# Reading an Interface: A Nanobody against a RelE/StbE-Family Toxin

The target is the type II toxin-antitoxin system mRNA interferase toxin, RelE/StbE family, from Duganella.

Target sequence, numbered sequentially: MNARWTRRAAQDRKSLFDYIEQRSVEGAISTDEEIRKMATLIADFPHLGHQGRVSGTFEFDITKQIVLVYRLRPRLQVVEFLRVIHTRRDFP

Starting nanobody, numbered sequentially, the first template: QVQLVESGGGLVQAGGSLRLSCTASGYISSIGDMAWYRQAPGKERELVAAINSGGVTLYADSVKGRFTISRDNTKNTVSLQMDSLKPEDTAVYYCNAMVWDLARDRYYMFWGQGTQVTVSS

A model of the two together, with the target as the first chain:
């Protein structure tokens, strides 16, 4: 399947990068590279995630604290990434 | 309603071989990914091998070169040939598949009940 990033997911990914970069530039680059690698892997093997909290979505744990949320569009042959959630930052 | 049924587990001596099989049954329009996972006592469930609808395979490092995943789309069956078995391969092995619900344009995940593989030294 082909990967597609929603506007919100792209914003989440950038916001996460900026958050980590304040503490470690190398850490931000490494984390973003892992997100990219896992998104590519999910496009080939969408089952790698688990059933998401929202009906019709799937979730993949990049780390214990970073979750990639996606849905499948089988007729379009697209994996659509909806969110990149940082659990300590994104829970008020 | 879709069901996955595993077979082929059992007890085998180290160095031996087993072939696991899993068949998807029920109302099925098409199957995406098919995979084998395993869970040993006290450990988290881990991916063993996966095969997508295009025939691309993925293996855990611990089984590369010893295990071979294959699928038969005419029978909706995925198989895992396990050679050169080690005591560390002892686990419950679970079949996993994504099945397309054409009416909703969604994939749903299904899991088998698991089959025990025990490798004695």
């Amino acid at each position: 399947m082909n990967a597609r990033w929603t506007r919100r997911a792209a914003q989440d990914r950038k916001s996460l990068f900026d958050y980590i970069e304040q503490r470690s530039v190398e850490g931000a680059i490494s984390t973003d590279e892992e997100i990219r690698k896992m998104a590519t892997l999910i496009a080939d093997f969408p089952h790698l995630g688990h059933q998401g909290r929202v009906s019709g979505t799937f979730e993949f744990d990049i780390t214990k604290q970073i979750v990639l949320v996606y849905r499948l569009r089988p007729r379009l042959q697209v994996v659509e990434f909806l969110r990149v959630i940082h659990t300590r930052r994104d829970f008020p | 309603q879709v069901q996955l049924v595993e077979s082929g587990g059992g007890l085998v001596q180290a160095g031996g071989s087993l072939r696991l099989s899993c068949t998807a049954s029920g109302y099925i329009s098409s199957i995406g990914d098919m995979a084998w996972y395993r869970q040993a006592p006290g450990k988290e469930r881990e991916l063993v091998a996966a095969i997508n609808s295009g025939g691309v395979t993925l293996y855990a490092d611990s089984v590369k070169g010893r295990f071979t995943i294959s699928r038969d789309n005419t029978k909706n069956t995925v198989s895992l040939q396990m050679d050169s078995l080690k005591p560390e391969d002892t686990a419950v092995y679970y079949c996993n598949a994504m099945v397309w619900d054409l009416a909703r344009d969604r994939y749903y995940m299904f899991w088998g009940q698991g089959t025990q593989v025990t490798v004695s030294s």

All structures and binding effects described here are computed by a structure prediction model; none is measured in a laboratory.

## Asp105Phe and Tyr107Met

What happens when two CDR3 residues of the nanobody change together, Asp105 to phenylalanine and Tyr107 to methionine?

Prediction: the variant ranks far worse, and the template stays. In the template, Asp105 lies against target Pro74 and Arg75 and its side chain hydrogen-bonds to the backbone of Arg75, while Tyr107 covers Met1, Leu72 and Pro74. The variant has no reliable modelled pose. Phenylalanine cannot replace the acid's charge or hydrogen bond, a likely cost, though the two replacements cannot be separated.

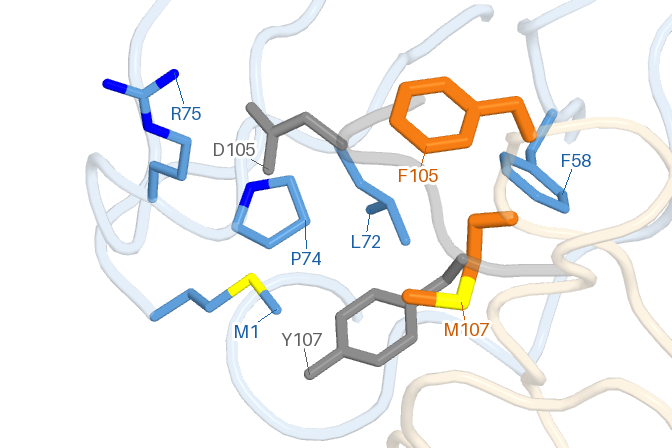
Close-up of Tyr107Met and Asp105Phe, with old side chains gray, new ones orange, and target Met1, Phe58, Leu72, Pro74 and Arg75 blue. The close-ups each come from a single predicted structure, whose polar contacts are dashed; the description keeps to bonds found in a majority of the models.

## Asp33Tyr, Leu58Phe and Arg106Val

How does the design respond to tyrosine at Asp33 (CDR1), phenylalanine at Leu58 (CDR2) and valine at Arg106 (CDR3)?

Prediction: far worse again, so none is kept. Asp33 hydrogen-bonds to both the side chain and the backbone of target His47 and touches Phe45 and Pro46. Leu58 fills a greasy spot by Leu41 and Phe45; Arg106 only grazes Ser55, Gly56 and Pro74. The new placement is too uncertain to read. Tyrosine's loss of negative charge beside His47 probably hurts, but the blame may be shared.

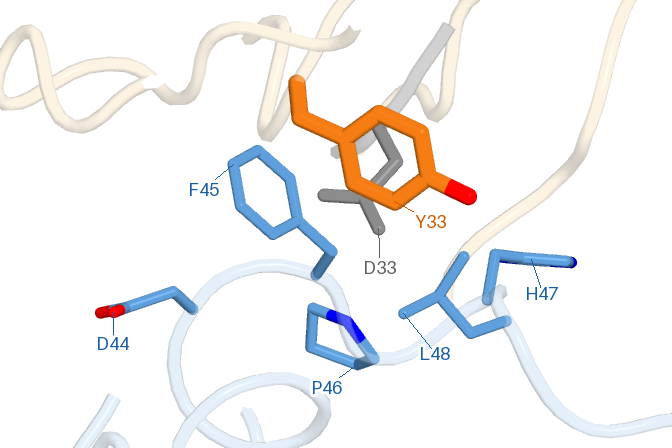
Close-up of Asp33Tyr with target Asp44, Phe45, Pro46, His47 and Leu48.

## Asn52Thr and Tyr107Thr

Can threonine serve at both Asn52 in CDR2 and Tyr107 in CDR3?

Prediction: no; the variant ranks far worse and the template is unchanged. Asn52's side chain hydrogen-bonds to the backbone of target Asp44 and rests on Phe45, and Tyr107 spreads over Met1, Leu72 and Pro74. No trustworthy pose shows what replaces these contacts. Threonine has neither asparagine's amide nor tyrosine's ring, so either position could plausibly contribute.

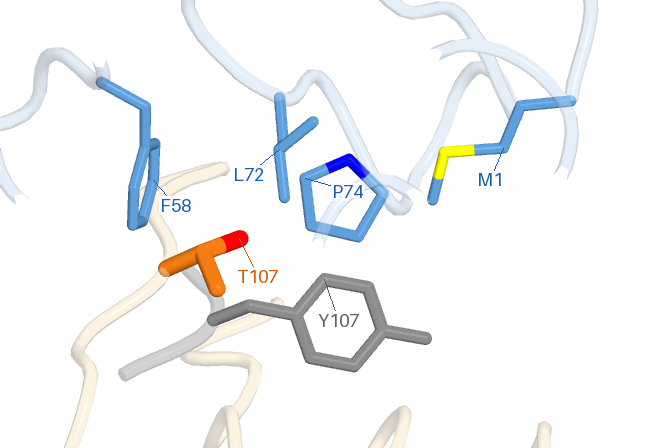
Close-up of Tyr107Thr with target Met1, Phe58, Leu72 and Pro74.

## Asp33Ser, Leu58Met and Asn96Asp

What if Asp33 becomes serine, Leu58 methionine, and Asn96 of CDR3 aspartate?

Prediction: predicted affinity is lower, and the template stands. Asp33 brings its paired hydrogen bonds to His47, Leu58 its contact with Leu41 and Phe45, and Asn96 little more than a light touch on His47. The variant's own contacts cannot be modelled with confidence. Serine is polar but uncharged, which may weaken the match to His47; the other two replacements remain possible culprits.

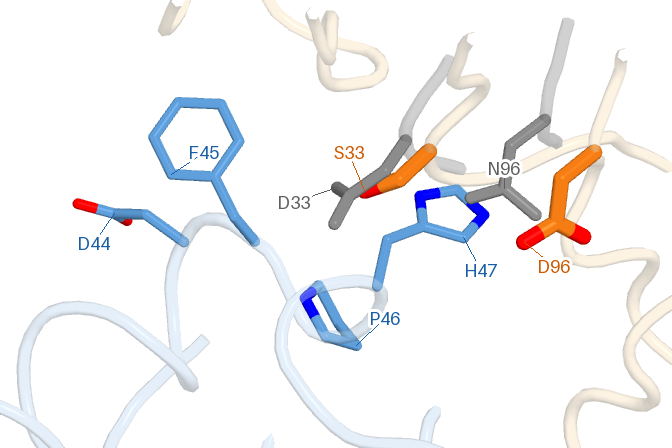
Close-up of Asp33Ser and Asn96Asp with target Asp44, Phe45, Pro46 and His47.

## Asp33Glu and Ala50Ile

Does a longer acid at Asp33, together with isoleucine at Ala50 in CDR2, shift the ranking?

Prediction: hardly at all. The variant ranks level with the template, which is retained. Glu33 keeps its contacts with Phe45, Pro46 and His47 and a hydrogen bond to His47, but loses the one to that residue's backbone. Ile50 reaches His47 as well as Phe45. Elsewhere, Asn96 gains a hydrogen bond to His47 while Tyr37, in the framework, loses its own. These gains and losses may roughly cancel.

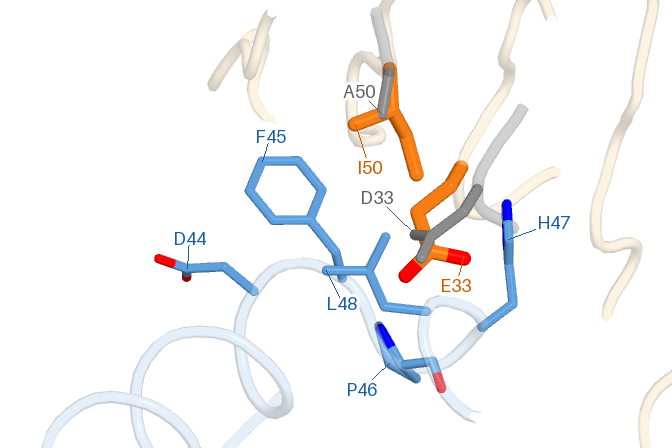
Close-up of Asp33Glu and Ala50Ile with target Asp44, Phe45, Pro46, His47 and Leu48.

## Tyr107Phe

What does Tyr107 contribute beyond its ring, if phenylalanine alone replaces it?

Prediction: something useful, since the variant ranks worse and tyrosine stays. Phe107 still meets Leu72 and picks up Phe58, but gives up Met1 and Pro74; nearby, Asp105 also loses Pro74. The only chemical difference is the hydroxyl group, so its polarity probably helps tyrosine settle here.

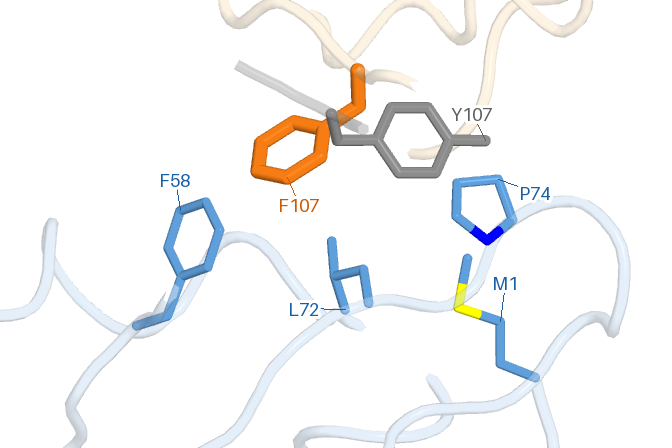
Close-up of Tyr107Phe with target Met1, Phe58, Leu72 and Pro74.

## Leu58Ala, Asp105Ser and Arg106Pro

How does the interface fare with alanine at Leu58, serine at Asp105 and proline at Arg106?

Prediction: far worse, with nothing carried forward. The template's Leu58 touches Leu41 and Phe45, Asp105 engages Pro74 and Arg75, and Arg106 makes only glancing contact. The replacement pose is not dependable. Alanine offers less greasy surface and serine no charge, so both losses may matter, in proportions this variant cannot reveal.

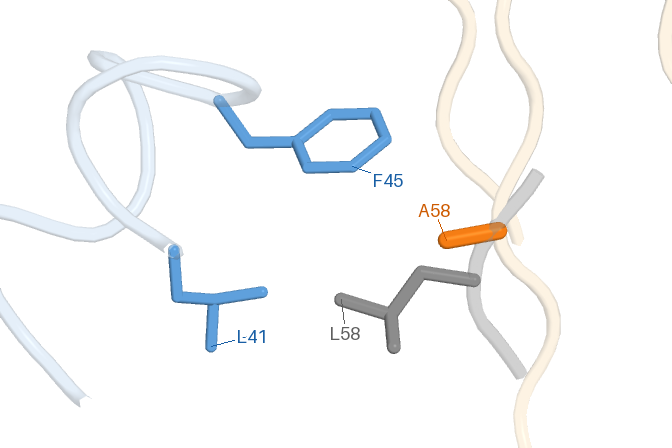
Close-up of Leu58Ala with target Leu41 and Phe45.

## Leu58Ile

Is isoleucine, equally greasy and equal in size, a fair exchange for Leu58?

Prediction: it ranks worse, and leucine remains. Leu58 sits against Leu41 and Phe45, whereas the pose with Ile58 is unsettled. As the two side chains differ only in where they branch, shape seems to count here as well as greasiness.

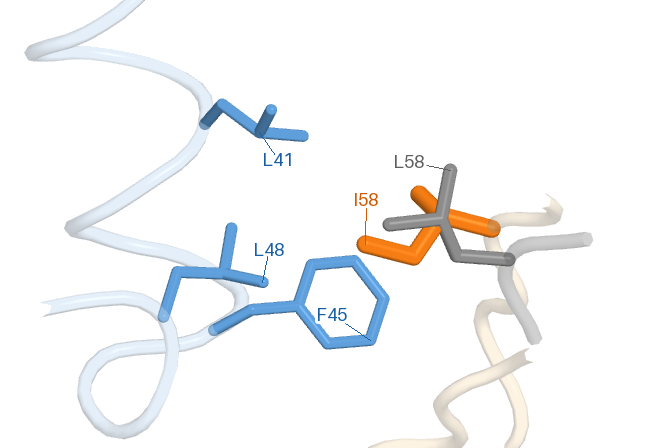
Close-up of Leu58Ile with target Leu41, Phe45 and Leu48.

## Met98Phe and Asp105Gly

What follows from placing phenylalanine at Met98 in CDR3 and glycine at Asp105?

Prediction: a far worse ranking; the template holds. Met98 nestles among Pro46, His47 and Phe58, and Asp105 binds the Arg75 backbone through its side chain. The variant yields no firm pose. Glycine has no side chain to make that bond, a probable loss, but the effect of Phe98 is not isolated.

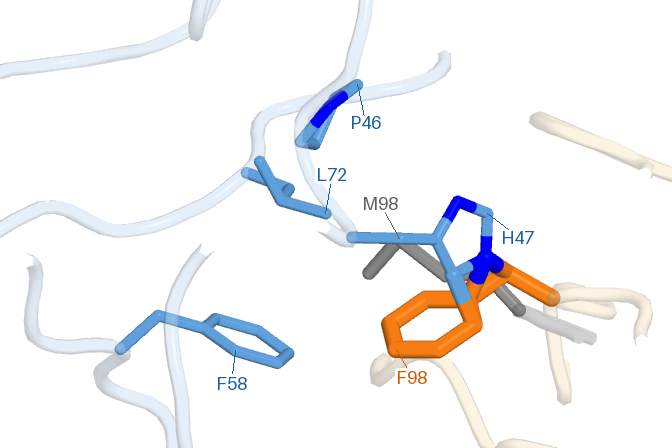
Close-up of Met98Phe with target Pro46, His47, Phe58 and Leu72.

## Asn52Ser and Asp105Gly

Would serine at Asn52 fare differently alongside the same glycine at Asp105?

Prediction: this pair also ranks far worse and is dropped. At stake are Asn52's hydrogen bond to the Asp44 backbone, its contact with Phe45, and Asp105's hold on Pro74 and Arg75. The model finds no clear arrangement afterward. Losing the acid is again a plausible cause, with serine's missing amide a possible second.

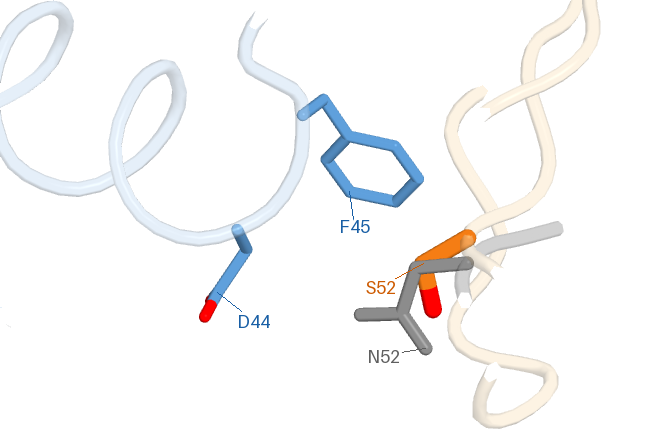
Close-up of Asn52Ser with target Asp44 and Phe45.

## Asn52Thr, Asp105Val and Tyr107Phe

What if threonine, valine and phenylalanine enter at Asn52, Asp105 and Tyr107 together?

Prediction: predicted affinity is far lower, and the template persists. The three original residues span Asp44 and Phe45 at one end and Met1, Leu72, Pro74 and Arg75 at the other. Their replacements have no steady modelled position. Every change removes a polar or charged group, which likely harms the fit, although no single one can be blamed.

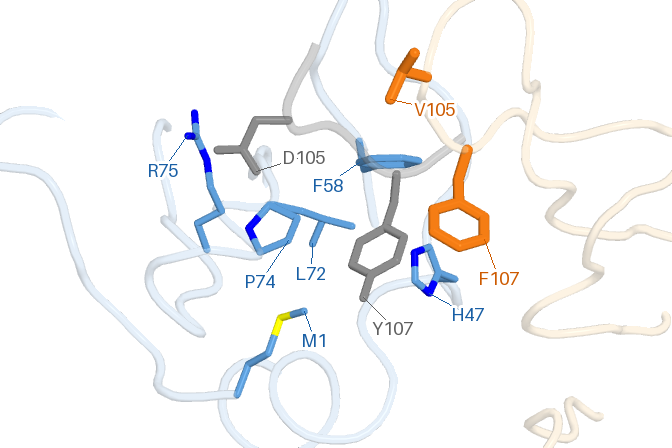
Close-up of Tyr107Phe and Asp105Val with target Met1, His47, Phe58, Leu72, Pro74 and Arg75.

## Val56Lys and Met109Arg

What do two positive charges do, lysine at Val56 in CDR2 and arginine at Met109 in CDR3?

Prediction: the variant ranks better, and both replacements enter the template. Val56 only touches Phe45; Lys56 keeps that contact and forms a salt bridge with target Asp44. Met109 rests on His47, while Arg109 does so too and hydrogen-bonds to the backbone of His47 and Gly49. Met98 loses Pro46 and Trp100 loses Arg75. Opposite charges meeting at Asp44 probably help, but the credit is shared.

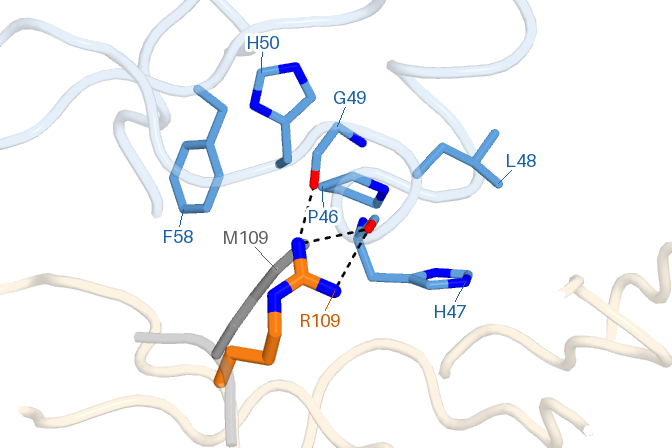
Close-up of Met109Arg with target Pro46, His47, Leu48, Gly49, His50 and Phe58.

## Trp100Leu

Starting from the template with Lys56 and Arg109, what does leucine do in place of Trp100 in CDR3?

Prediction: it ranks better, so Leu100 is carried forward. Both side chains rest on target Pro74, and no other contact changes. The contacts therefore do not explain the gain; they show only that a smaller greasy residue can keep this one.

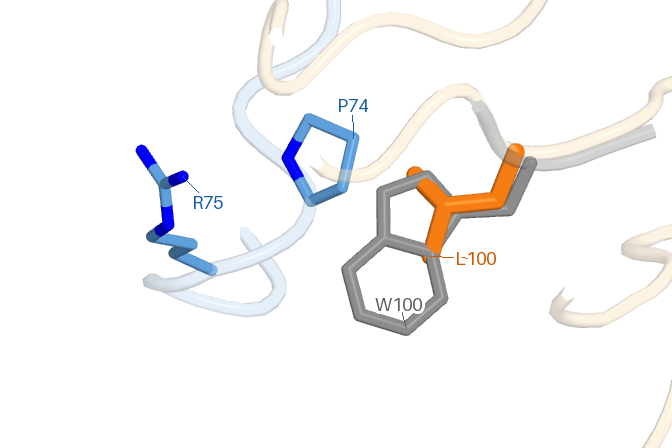
Close-up of Trp100Leu with target Pro74 and Arg75.

## Gly32His and Leu102Phe

What happens with histidine at Gly32 in CDR1 and phenylalanine at Leu102 in CDR3?

Prediction: the variant ranks worse, and neither replacement is kept. Gly32 has no lasting contact, whereas His32 reaches Met1 and Pro46. Leu102's backbone hydrogen bond to Arg75 disappears, leaving Phe102 just brushing that residue. Losing this bond may outweigh the new histidine contacts, but which replacement disturbs it is unclear.

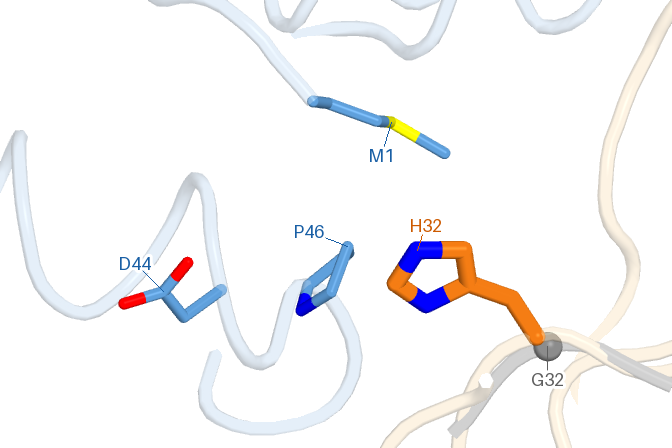
Close-up of Gly32His with target Met1, Asp44 and Pro46.

## Asn52His, Leu58Ser and Tyr107Trp

Can histidine, serine and tryptophan take over from Asn52, Leu58 and Tyr107?

Prediction: far worse, and the template is untouched. Asn52 holds the Asp44 backbone and Phe45, Leu58 now touches Leu41, Phe45 and Leu48, and Tyr107 covers Met1, Leu72 and Pro74. The altered interface cannot be placed reliably. Polar serine is a poor match for Leu58's greasy surroundings, one likely factor among three.

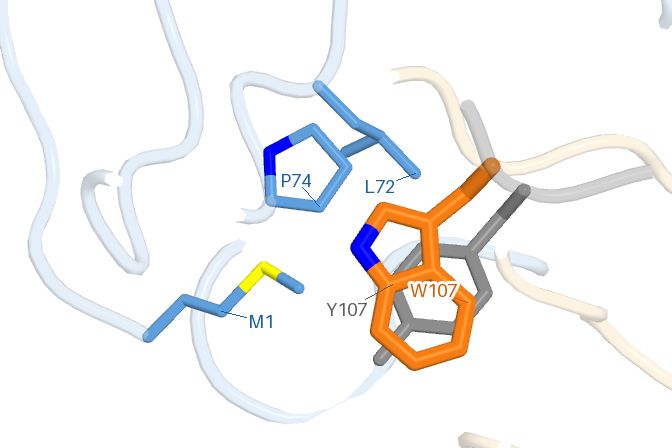
Close-up of Tyr107Trp with target Met1, Leu72 and Pro74.

## Ala50Met, Met98Gly and Leu102Phe

What if Ala50 becomes methionine while Met98 shrinks to glycine and Leu102 becomes phenylalanine?

Prediction: predicted affinity is higher, and all three join the template. Met50 extends from Phe45 to His47 and Leu48. Gly98 gives up Phe58 and keeps only a faint touch on His47. Phe102 adds Pro74 while its backbone retains the hydrogen bond to Arg75. Asn96 also gains a hydrogen bond to His47, though Tyr37 loses one. Methionine's larger greasy surface probably helps, but the three effects are not isolated.

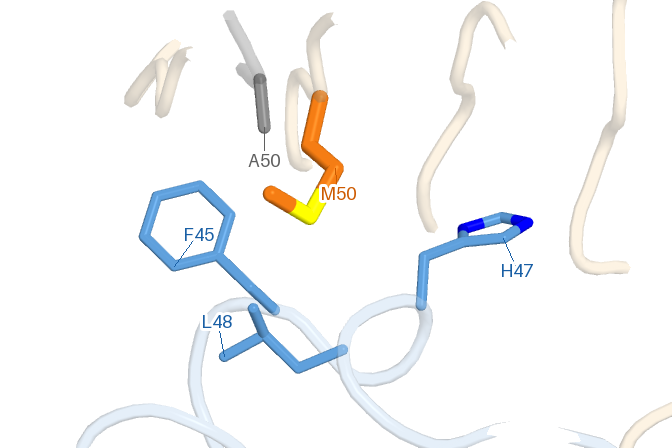
Close-up of Ala50Met with target Phe45, His47 and Leu48.

## Phe102Leu and Asp105Thr

In this newer template, what do leucine at Phe102 and threonine at Asp105 do?

Prediction: they rank far worse, so Phe102 and Asp105 stay. Leu102 loses Pro74 and the backbone bond to Arg75. Asp105 has a salt bridge with target Arg73 and a hydrogen bond to the Arg75 backbone; Thr105 merely skims Pro74 and Arg75. Uncharged threonine cannot form that salt bridge, a likely large loss, though Leu102 may add to it.

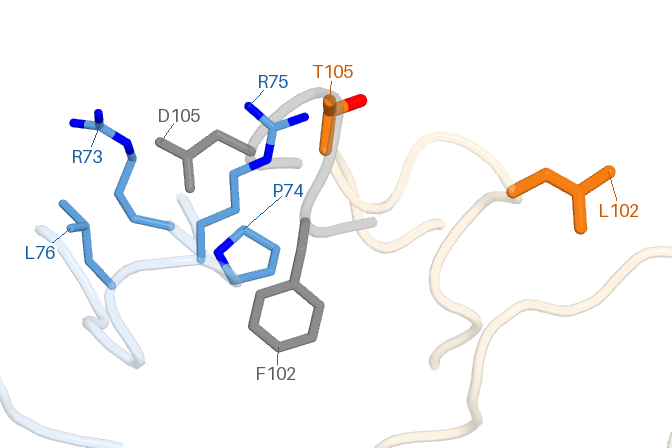
Close-up of Asp105Thr and Phe102Leu with target Arg73, Pro74, Arg75 and Leu76.

## Asp33Glu

Does glutamate at Asp33, now the only replacement, suit this template?

Prediction: it ranks far worse, and aspartate is retained. Glu33 still bonds to the His47 backbone, but loses its other hydrogen bond to His47 and its contact with Pro46. Ala35 also leaves His47, and both Leu47 and Met50 leave Leu48. The charge is unchanged, so the extra length is the likely problem.

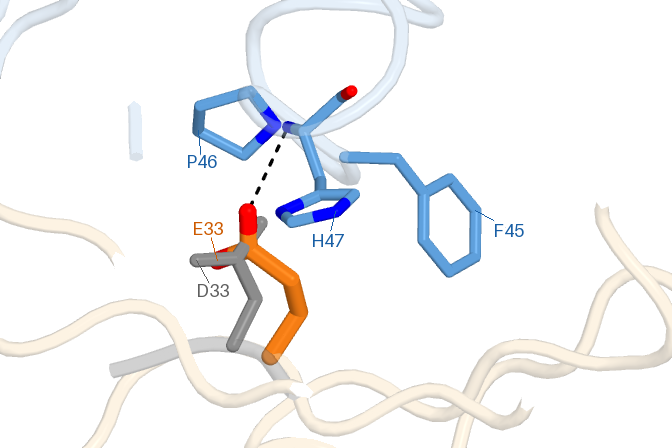
Close-up of Asp33Glu with target Phe45, Pro46 and His47.

## The final design

The last template is the best design overall, predicted to rank far better than the start. It carries Ala50Met, Val56Lys, Met98Gly, Trp100Leu, Leu102Phe and Met109Arg.

Final nanobody: QVQLVESGGGLVQAGGSLRLSCTASGYISSIGDMAWYRQAPGKERELVAMINSGGKTLYADSVKGRFTISRDNTKNTVSLQMDSLKPEDTAVYYCNAGVLDFARDRYYRFWGQGTQVTVSS

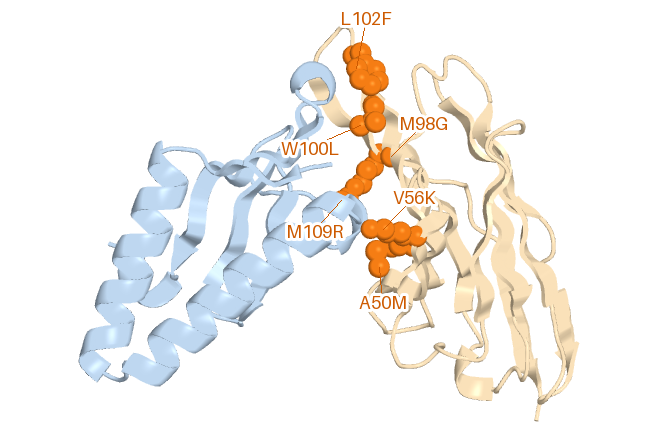
The whole final complex, target pale blue and nanobody pale orange, with side chains that differ from the start as orange spheres.

## What this target wants from a binder

Around target His47, the predictions favor a short acid at position 33: glutamate ranks level in one pairing but far worse alone in the later template. Beside it, Leu58 suits the greasy patch of Leu41, Phe45 and Leu48. Isoleucine alone ranks worse there, and every other replacement fails in company. Methionine at 50 appears helpful on the same patch, within a successful trio.

Near target Asp44, Asn52 looks worth keeping, and a positive charge at 56 is favored, though Lys56 arrives together with Arg109.

At the Arg73 to Arg75 strand, the predictions favor an acid at 105. All its uncharged replacements rank far worse, always in company. Tyr107 needs both ring and hydroxyl, as phenylalanine alone shows. Leucine is favored over tryptophan at 100, while Phe102 succeeds in one combination and not in another.

What to avoid, then, is removing the acids at 33 and 105, putting small or polar residues at 58, or assuming that a close chemical relative will fit.